Edits to a nanobody against a Bacillota cobalt transporter

Target, the cobalt transporter (possibly a single domain): MHDDHTHIHEHEHTHDHCSCGEKQAQSSDENLALLNYMLEHNRHHGEDLHELYHSLESAGKAGEAKLVAEAIHYYDHGNEKLAEALKLLGGK

Starting nanobody, numbered sequentially rather than by an antibody scheme: QVQLVESGGGLVQAGGSLRLSCGASGTSFSSFVAGWYRQASGKQRELVASINIYGVTIYADSVKGRFTISRDNAKNTVYLQMNSLKPEDTAVYYCKAWRYRSRGLDEYWGQGTQVTVSS

Predicted complex (target, then binder):
């Protein structure tokens, strides 16, 4: 049994290479990754908001449910825009 | 296969009214946000009105008070009632349905219907 993986070193090498081209590529990859992460995070919040809406409706809290439904619609358009930005950055 | 089909466009005098319809096939509108967008010649496509699955609406400022979006899930149809039409409302009007799910953006567009408002 051997742990050749070796701890991990962290090793890793840290990359001390020249940063010119890597900075450009990393910046583009970082923006795409961040946008994907934000959209995924927003989708999970949207699922929670939908569940909250139904819970409030079931509890007879119609005014509160209406405000949550309104918030969801602003998220709908926010996510539409973020998804469009993702496509322009070359994401899917 | 999902398809959105617009109808109800045409030529109308300023001050007149039109009602656009968007029928969906291959899916139920009930799980989608629906919207109307328009594109005038030489301009970018812009949001006119949208309605979510709970019936909450948003309108562009230029159409507030004149246009009304509605949906009838039993008929699988979304409508745009356009009143007090102005020449600047002249455009191709497109129906859109979208939802953001675990597989990403699920969106569909109709073919567009021309609305021309003469002065």
């Amino acid at each position: 049994m051997h742990d050749d993986h070796t701890h991990i070193h962290e090793h890793e090498h840290t990359h001390d290479h020249c940063s010119c081209g890597e900075k450009q590529a990393q910046s583009s990859d970082e923006n795409l990754a961040l946008l994907n992460y934000m959209l995924e995070h927003n989708r999970h919040h949207g699922e929670d908001l939908h569940e909250l809406y139904h819970s409030l409706e079931s509890a007879g809290k119609a005014g509160e449910a209406k405000l949550v439904a309104e918030a969801i619609h602003y998220y709908d358009h926010g996510n539409e825009k973020l998804a469009e930005a993702l496509k322009l950055l070359g994401g899917k | 296969q999902v398809q959105l089909v617009e109808s109800g466009g045409g030529l109308v005098q300023a001050g007149g009214s039109l009602r656009l319809s968007c029928g969906a096939s291959g899916t139920s509108f009930s799980s989608f946000v629906a919207g109307w967008y328009r594109q005038a010649s030489g301009k970018q496509r812009e949001l006119v009105a949208s309605i979510n699955i709970y019936g909450v609406t948003i309108y562009a400022d230029s159409v507030k008070g004149r246009f009304t979006i509605s949906r009838d899930n039993a008929k699988n149809t979304v409508y745009l009632q356009m009143n007090s039409l102005k020449p600047e409302d002249t455009a191709v009007y497109y129906c859109k349905a979208w939802r953001y799910r675990s597989r990403g953006l699920d969106e569909y567009w109709g073919q567009g219907t021309q609305v021309t408002v003469s002065s």

All structures and outcomes described here are unverified computational predictions, not measurements.

Round 1. Owing to Y54W, W98L and Y100F, the complex is predicted to weaken greatly. In the starting binder, Tyr54 of CDR2 hydrogen-bonds to target His50. In CDR3, Trp98 hydrogen-bonds to the backbone of target Asp76, and Tyr100 rests on target Leu39, Arg43 and Ala83. The variant has no reliable pose, so no single edit can be blamed, and the starting design remains the incumbent.

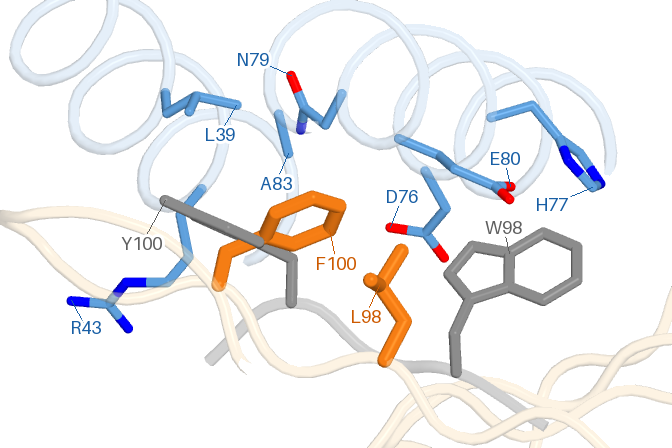
Y100F and W98L near target Arg43, Asp76 and Glu80, with old side chains gray, new ones orange and target residues blue. The close-ups each come from a single predicted structure, whose polar contacts are dashed; the text counts only contacts that most of the models share.

Round 2. The predicted outcome of N52V and Y54T is a large loss of binding. Binder Asn52 hydrogen-bonds to the backbone of target Ala69, while Tyr54 lies against target His50, Tyr53, Ala69 and Ile72. Valine has no side-chain donor and threonine lacks the ring's reach, which may explain why no convincing complex forms. Both edits are dropped.

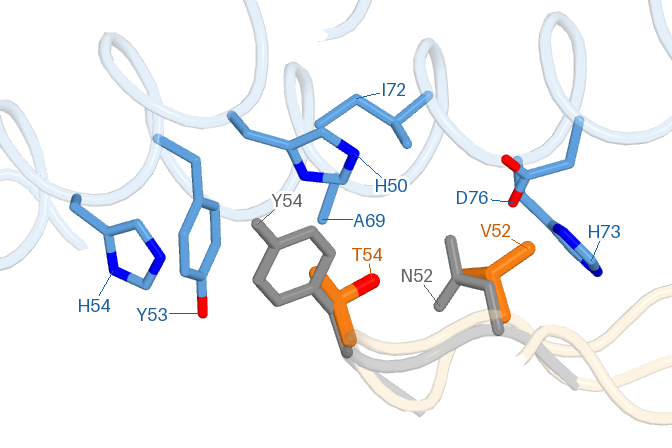
Y54T and N52V, overlaid on the earlier pose, near target His50, Ala69 and His73.

Round 3. I58L and W98F leave the binder's modelled hold tighter than the incumbent's. Leu58 in CDR2 keeps isoleucine's contacts with target His73 and Tyr74 and adds His77. Phe98 gives up the indole hydrogen bond but packs against target Asp76, His77 and Glu80, suggesting that this bond is dispensable. Elsewhere, binder Tyr100 loses target Ala83, and binder Arg101 loses its backbone hydrogen bond to target Arg43. Both edits are carried forward, their separate shares unknown.

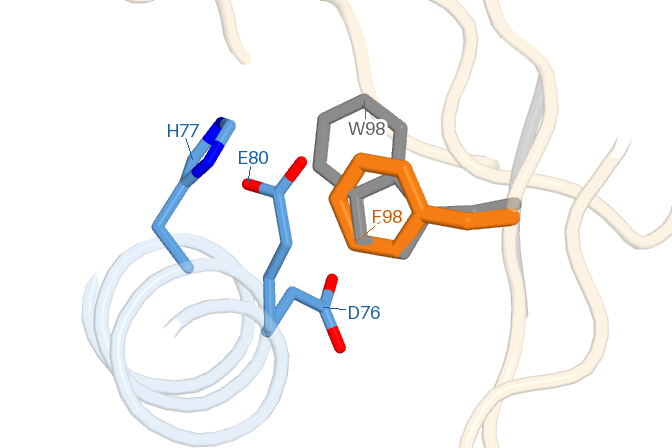
W98F beside target Asp76, His77 and Glu80.

Round 4. If the binder takes on S50T, I51P and Y54W, its engagement will likely be severely impaired. In CDR2, Ser50 hydrogen-bonds to target His73 and His77, Ile51 only grazes His73, and Tyr54 bonds to His50. Proline could distort the strand and the larger side chains could crowd the interface, but no dependable pose shows either effect. The incumbent stands.

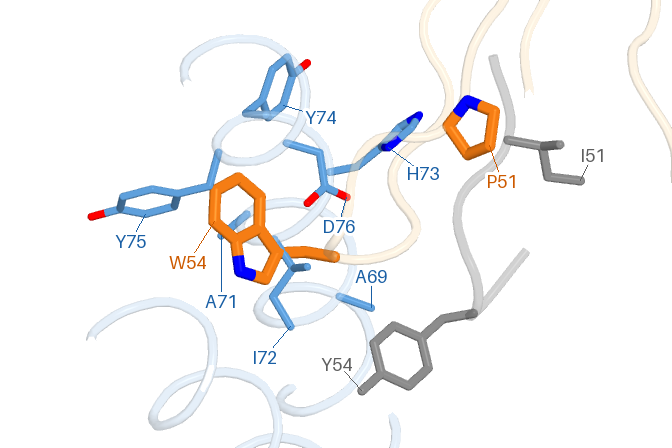
Y54W and I51P, overlaid on the earlier pose, near target Ala69, Ile72 and His73.

Round 5. With N52Q, predicted binding goes down sharply. Binder Asn52 sits against target His73 while bonding to the Ala69 backbone, and the variant finds no credible pose. Glutamine retains the amide and adds just one methylene, so the site appears to demand an exact length as well as polarity. Asn52 is retained.

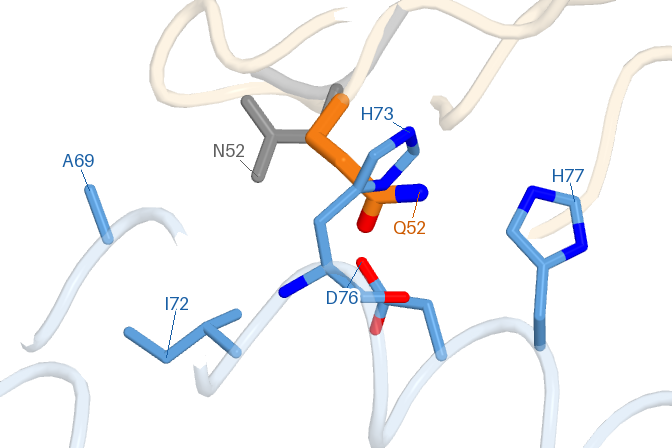
N52Q, overlaid on the earlier pose, near target Ala69 and His73.

Round 6. The S50M, Y100W variant shows much poorer predicted binding. Methionine cannot reproduce the hydroxyl bonds from binder Ser50 to target His73 and His77, and tryptophan adds bulk where Tyr100 now only brushes target Arg43. Either could account for the lack of a trustworthy pose, and neither is kept.

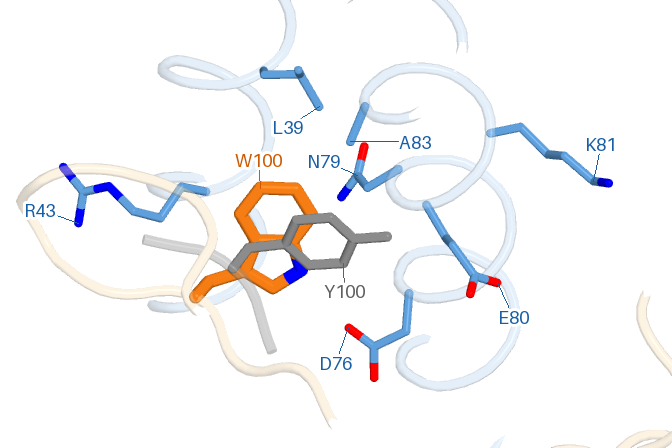
Y100W near target Leu39, Arg43 and Asn79.

Round 7. After F32Y, the complex is predicted to stay essentially as before. Neither ring at this CDR1 position makes lasting contact with the target, so the added hydroxyl presumably has no partner there. The incumbent keeps Phe32.

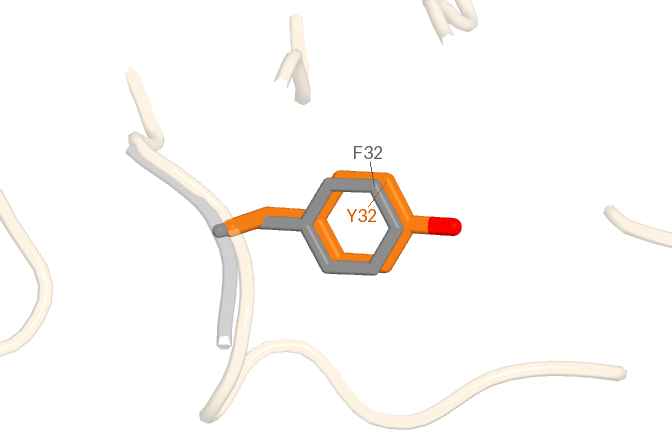
F32Y, with no target residue close enough to draw.

Round 8. The computed outcome of T57L, F98Y and Y100R is a large loss of binding. Binder position 57 skims target His73 with either side chain. Arg100 forms a salt bridge with target Asp76, but Tyr98 keeps only Asp76, losing His77 and Glu80, and binder Leu105 leaves target Ala83. The new ion pair apparently cannot make up for the lost packing. All three edits are discarded.

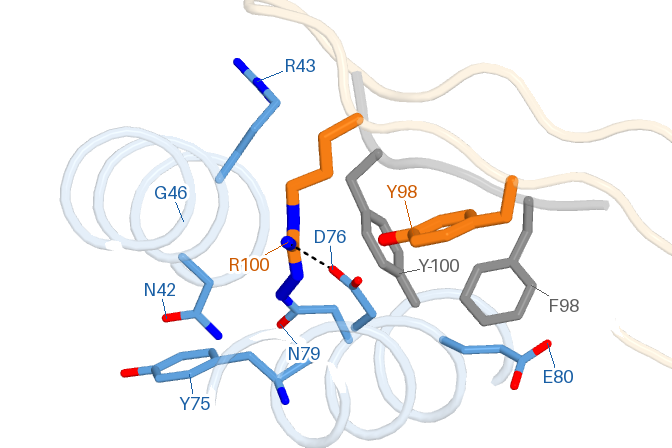
Y100R and F98Y near target Arg43, Asp76 and Glu80.

Round 9. V56L, F98Y and L105M leave the predicted hold far looser. Binder Val56 fits against target Ala69, Glu70 and His73, Phe98 against Asp76, His77 and Glu80, and Leu105 against Ala83. Each replacement is longer and might overfill its site, though the variant cannot be placed with confidence. Tyr98 recurs from round 8, which casts suspicion on it without isolating it. The incumbent stands.

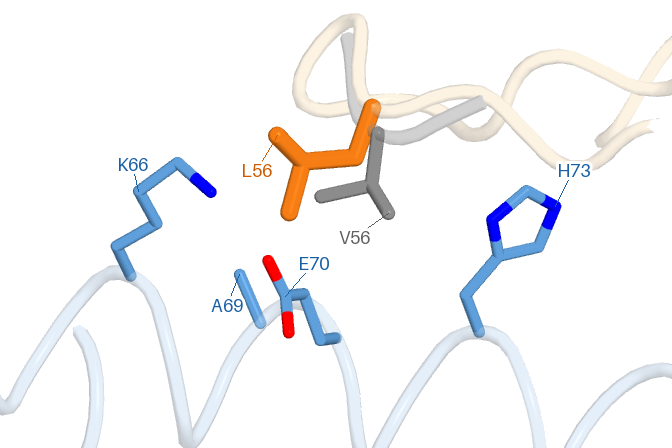
V56L near target Ala69, Glu70 and His73.

Round 10. If the binder takes on Y100L, its engagement will likely be enhanced. Tyr100 makes only glancing contact with target Arg43, whereas Leu100 packs against target Leu39, Asn42, Arg43 and Asn79. A compact, branched hydrocarbon seems to settle among these helical residues better than a rigid ring. This variant becomes the incumbent.

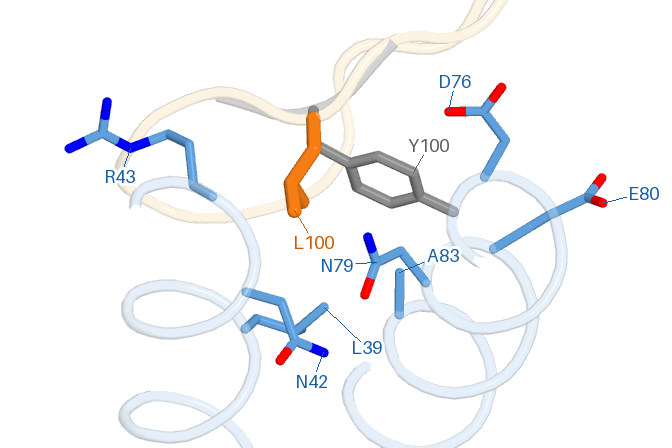
Y100L among target Leu39, Asn42, Arg43 and Asn79.

Round 11. With S102R, predicted binding stays about level. Ser102 in CDR3 lies at the fringe of target Glu40 and Arg43. Arg102 forms a salt bridge with Glu40 and packs against Arg43, but this brings two positive charges together, and attraction and repulsion may cancel. Ser102 stays.

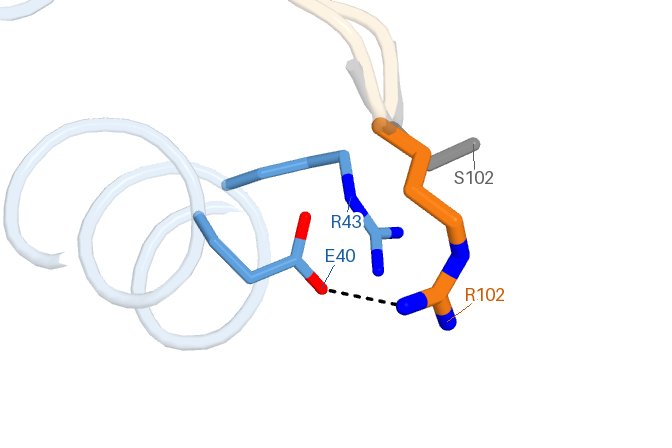
S102R beside target Glu40 and Arg43.

Round 12. The I53V variant shows essentially unchanged predicted binding. Ile53 in CDR2 packs against target His50, which the shorter valine scarcely reaches, implying that this contact contributes little. The edit is not adopted.

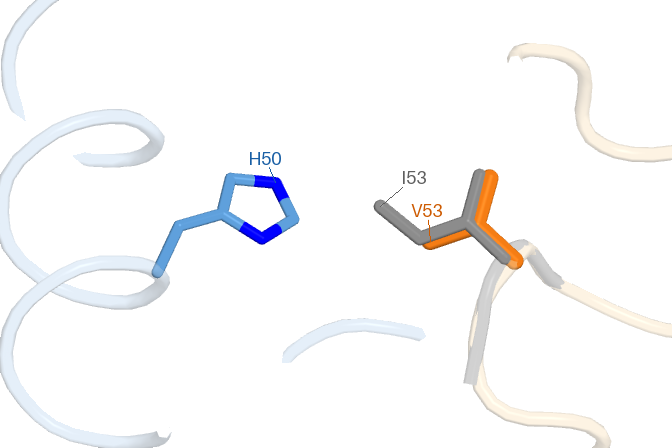
I53V beside target His50.

Round 13. Owing to N52Q, Y54V and V56F, the modelled complex weakens greatly and has no reliable pose. The edits alter three CDR2 residues that converge on target Ala69, removing the Tyr54 ring and putting a bulky one at Val56. N52Q has a comparable effect alone in round 5, so little can be inferred about the other two. None is kept.

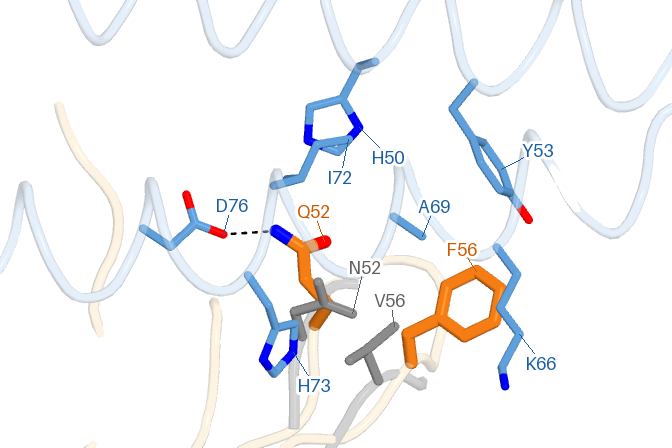
V56F and N52Q near target Ala69, Ile72 and His73.

Round 14. The predicted outcome of N52P and E107Y is a large loss of binding. Proline cannot donate a hydrogen bond to the backbone of target Ala69, and tyrosine removes the charge with which Glu107 in CDR3 pairs with target Lys87. No firm pose emerges, the two losses cannot be separated, and the incumbent stands.

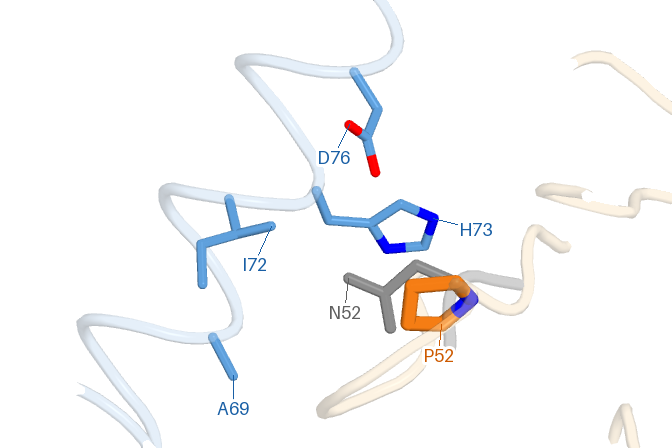
N52P near target Ala69, Ile72 and His73.

Round 15. N52R, Y54L and R101E leave the computed hold far looser, with no convincing pose. Arginine is probably too long for the space binder Asn52 occupies beside target Ala69 and His73, and Leu54 cannot hydrogen-bond to target His50. Binder Arg101 hardly meets target Arg43, and the effect of reversing its charge cannot be read separately. The edits are dropped.

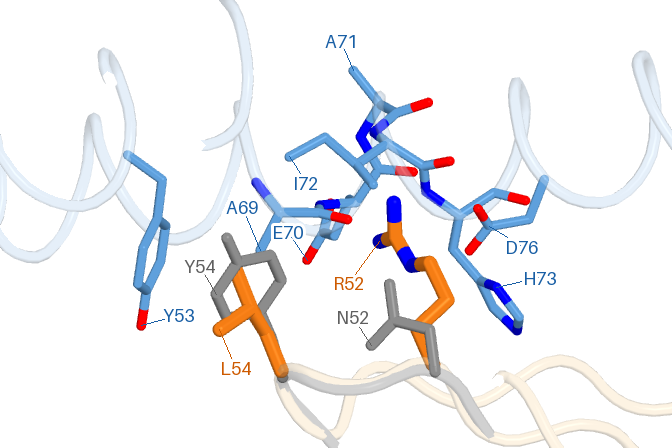
N52R and Y54L, overlaid on the earlier pose, near target Tyr53, Ala69 and His73.

Round 16. If the binder takes on Y54F, L58Y and L100Y, its engagement will likely be severely impaired. Phe54 still touches target His50 but loses the hydrogen bond, along with Tyr53, Ala69 and Ile72, suggesting that the hydroxyl helps seat the ring. Tyr58 loses target Tyr74, Tyr100 loses target Asn42, and binder Leu105 loses a contact with target Glu80. Packing thins at all three edited sites, and the incumbent is retained.

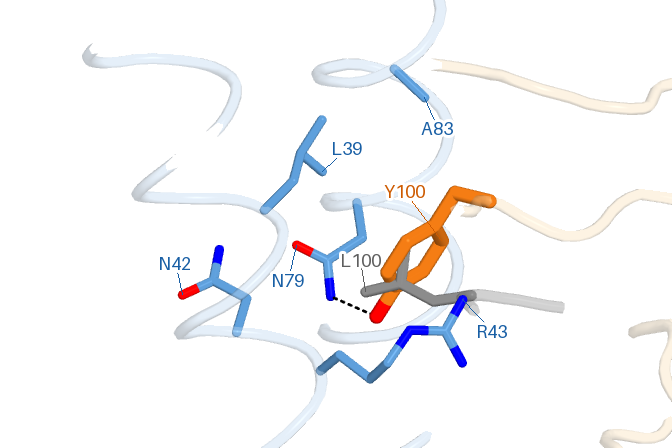
L100Y near target Leu39, Asn42, Arg43 and Asn79.

Round 17. With R101T, R103G and D106E, predicted binding goes up. Thr101, like the arginine before it, only grazes target Arg43. Gly103 gives up a marginal contact with target Glu40, and binder position 106 has no lasting partner either way. The contacts do not explain the gain, although reduced positive charge or altered CDR3 flexibility could contribute. All three edits are carried forward.

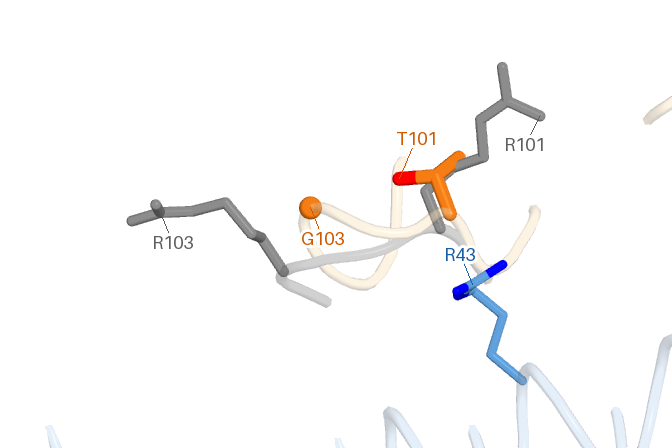
R101T and R103G near target Arg43.

The round 17 design is the best overall and is predicted, with a confidently modelled interface, to bind far better than the start. It carries I58L, W98F, Y100L, R101T, R103G and D106E.

Final nanobody: QVQLVESGGGLVQAGGSLRLSCGASGTSFSSFVAGWYRQASGKQRELVASINIYGVTLYADSVKGRFTISRDNAKNTVYLQMNSLKPEDTAVYYCKAFRLTSGGLEEYWGQGTQVTVSS

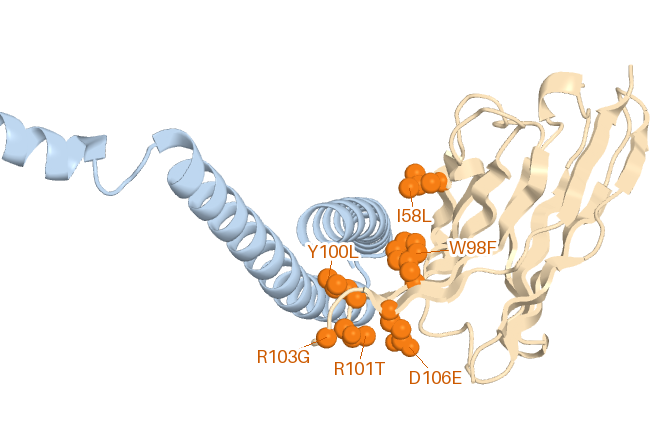
The final complex, with the target pale blue, the binder pale orange and side chains that differ from the start as orange spheres.

The predictions favor a binder whose CDR2 closely fits the target's helical surface. Ser50 offers a small hydroxyl to target His73 and His77, Asn52 a short amide to the Ala69 backbone, and Tyr54 a ring and hydroxyl to His50. Val56 and Leu58 add modest hydrophobic packing around target His73. In CDR3, the predictions favor Phe98 against target Asp76, His77 and Glu80, Leu100 against Leu39, Arg43 and Asn79, and Leu105 on Ala83. Binder Tyr37 and Lys96 supply polar partners for target Glu80, and binder Glu107 for target Lys87, although none is tested alone.

The predictions disfavor lengthening binder Asn52 and, less certainly because the edits come in groups, replacing Ser50 or Tyr54, enlarging Val56 or placing tyrosine at 98. Leucine is preferred to a ring at 100. The substitutions tried at binder positions 32, 53 and 102 make little difference, and a new salt bridge is no guarantee of a predicted gain, particularly when it sits beside a like charge or comes with lost packing.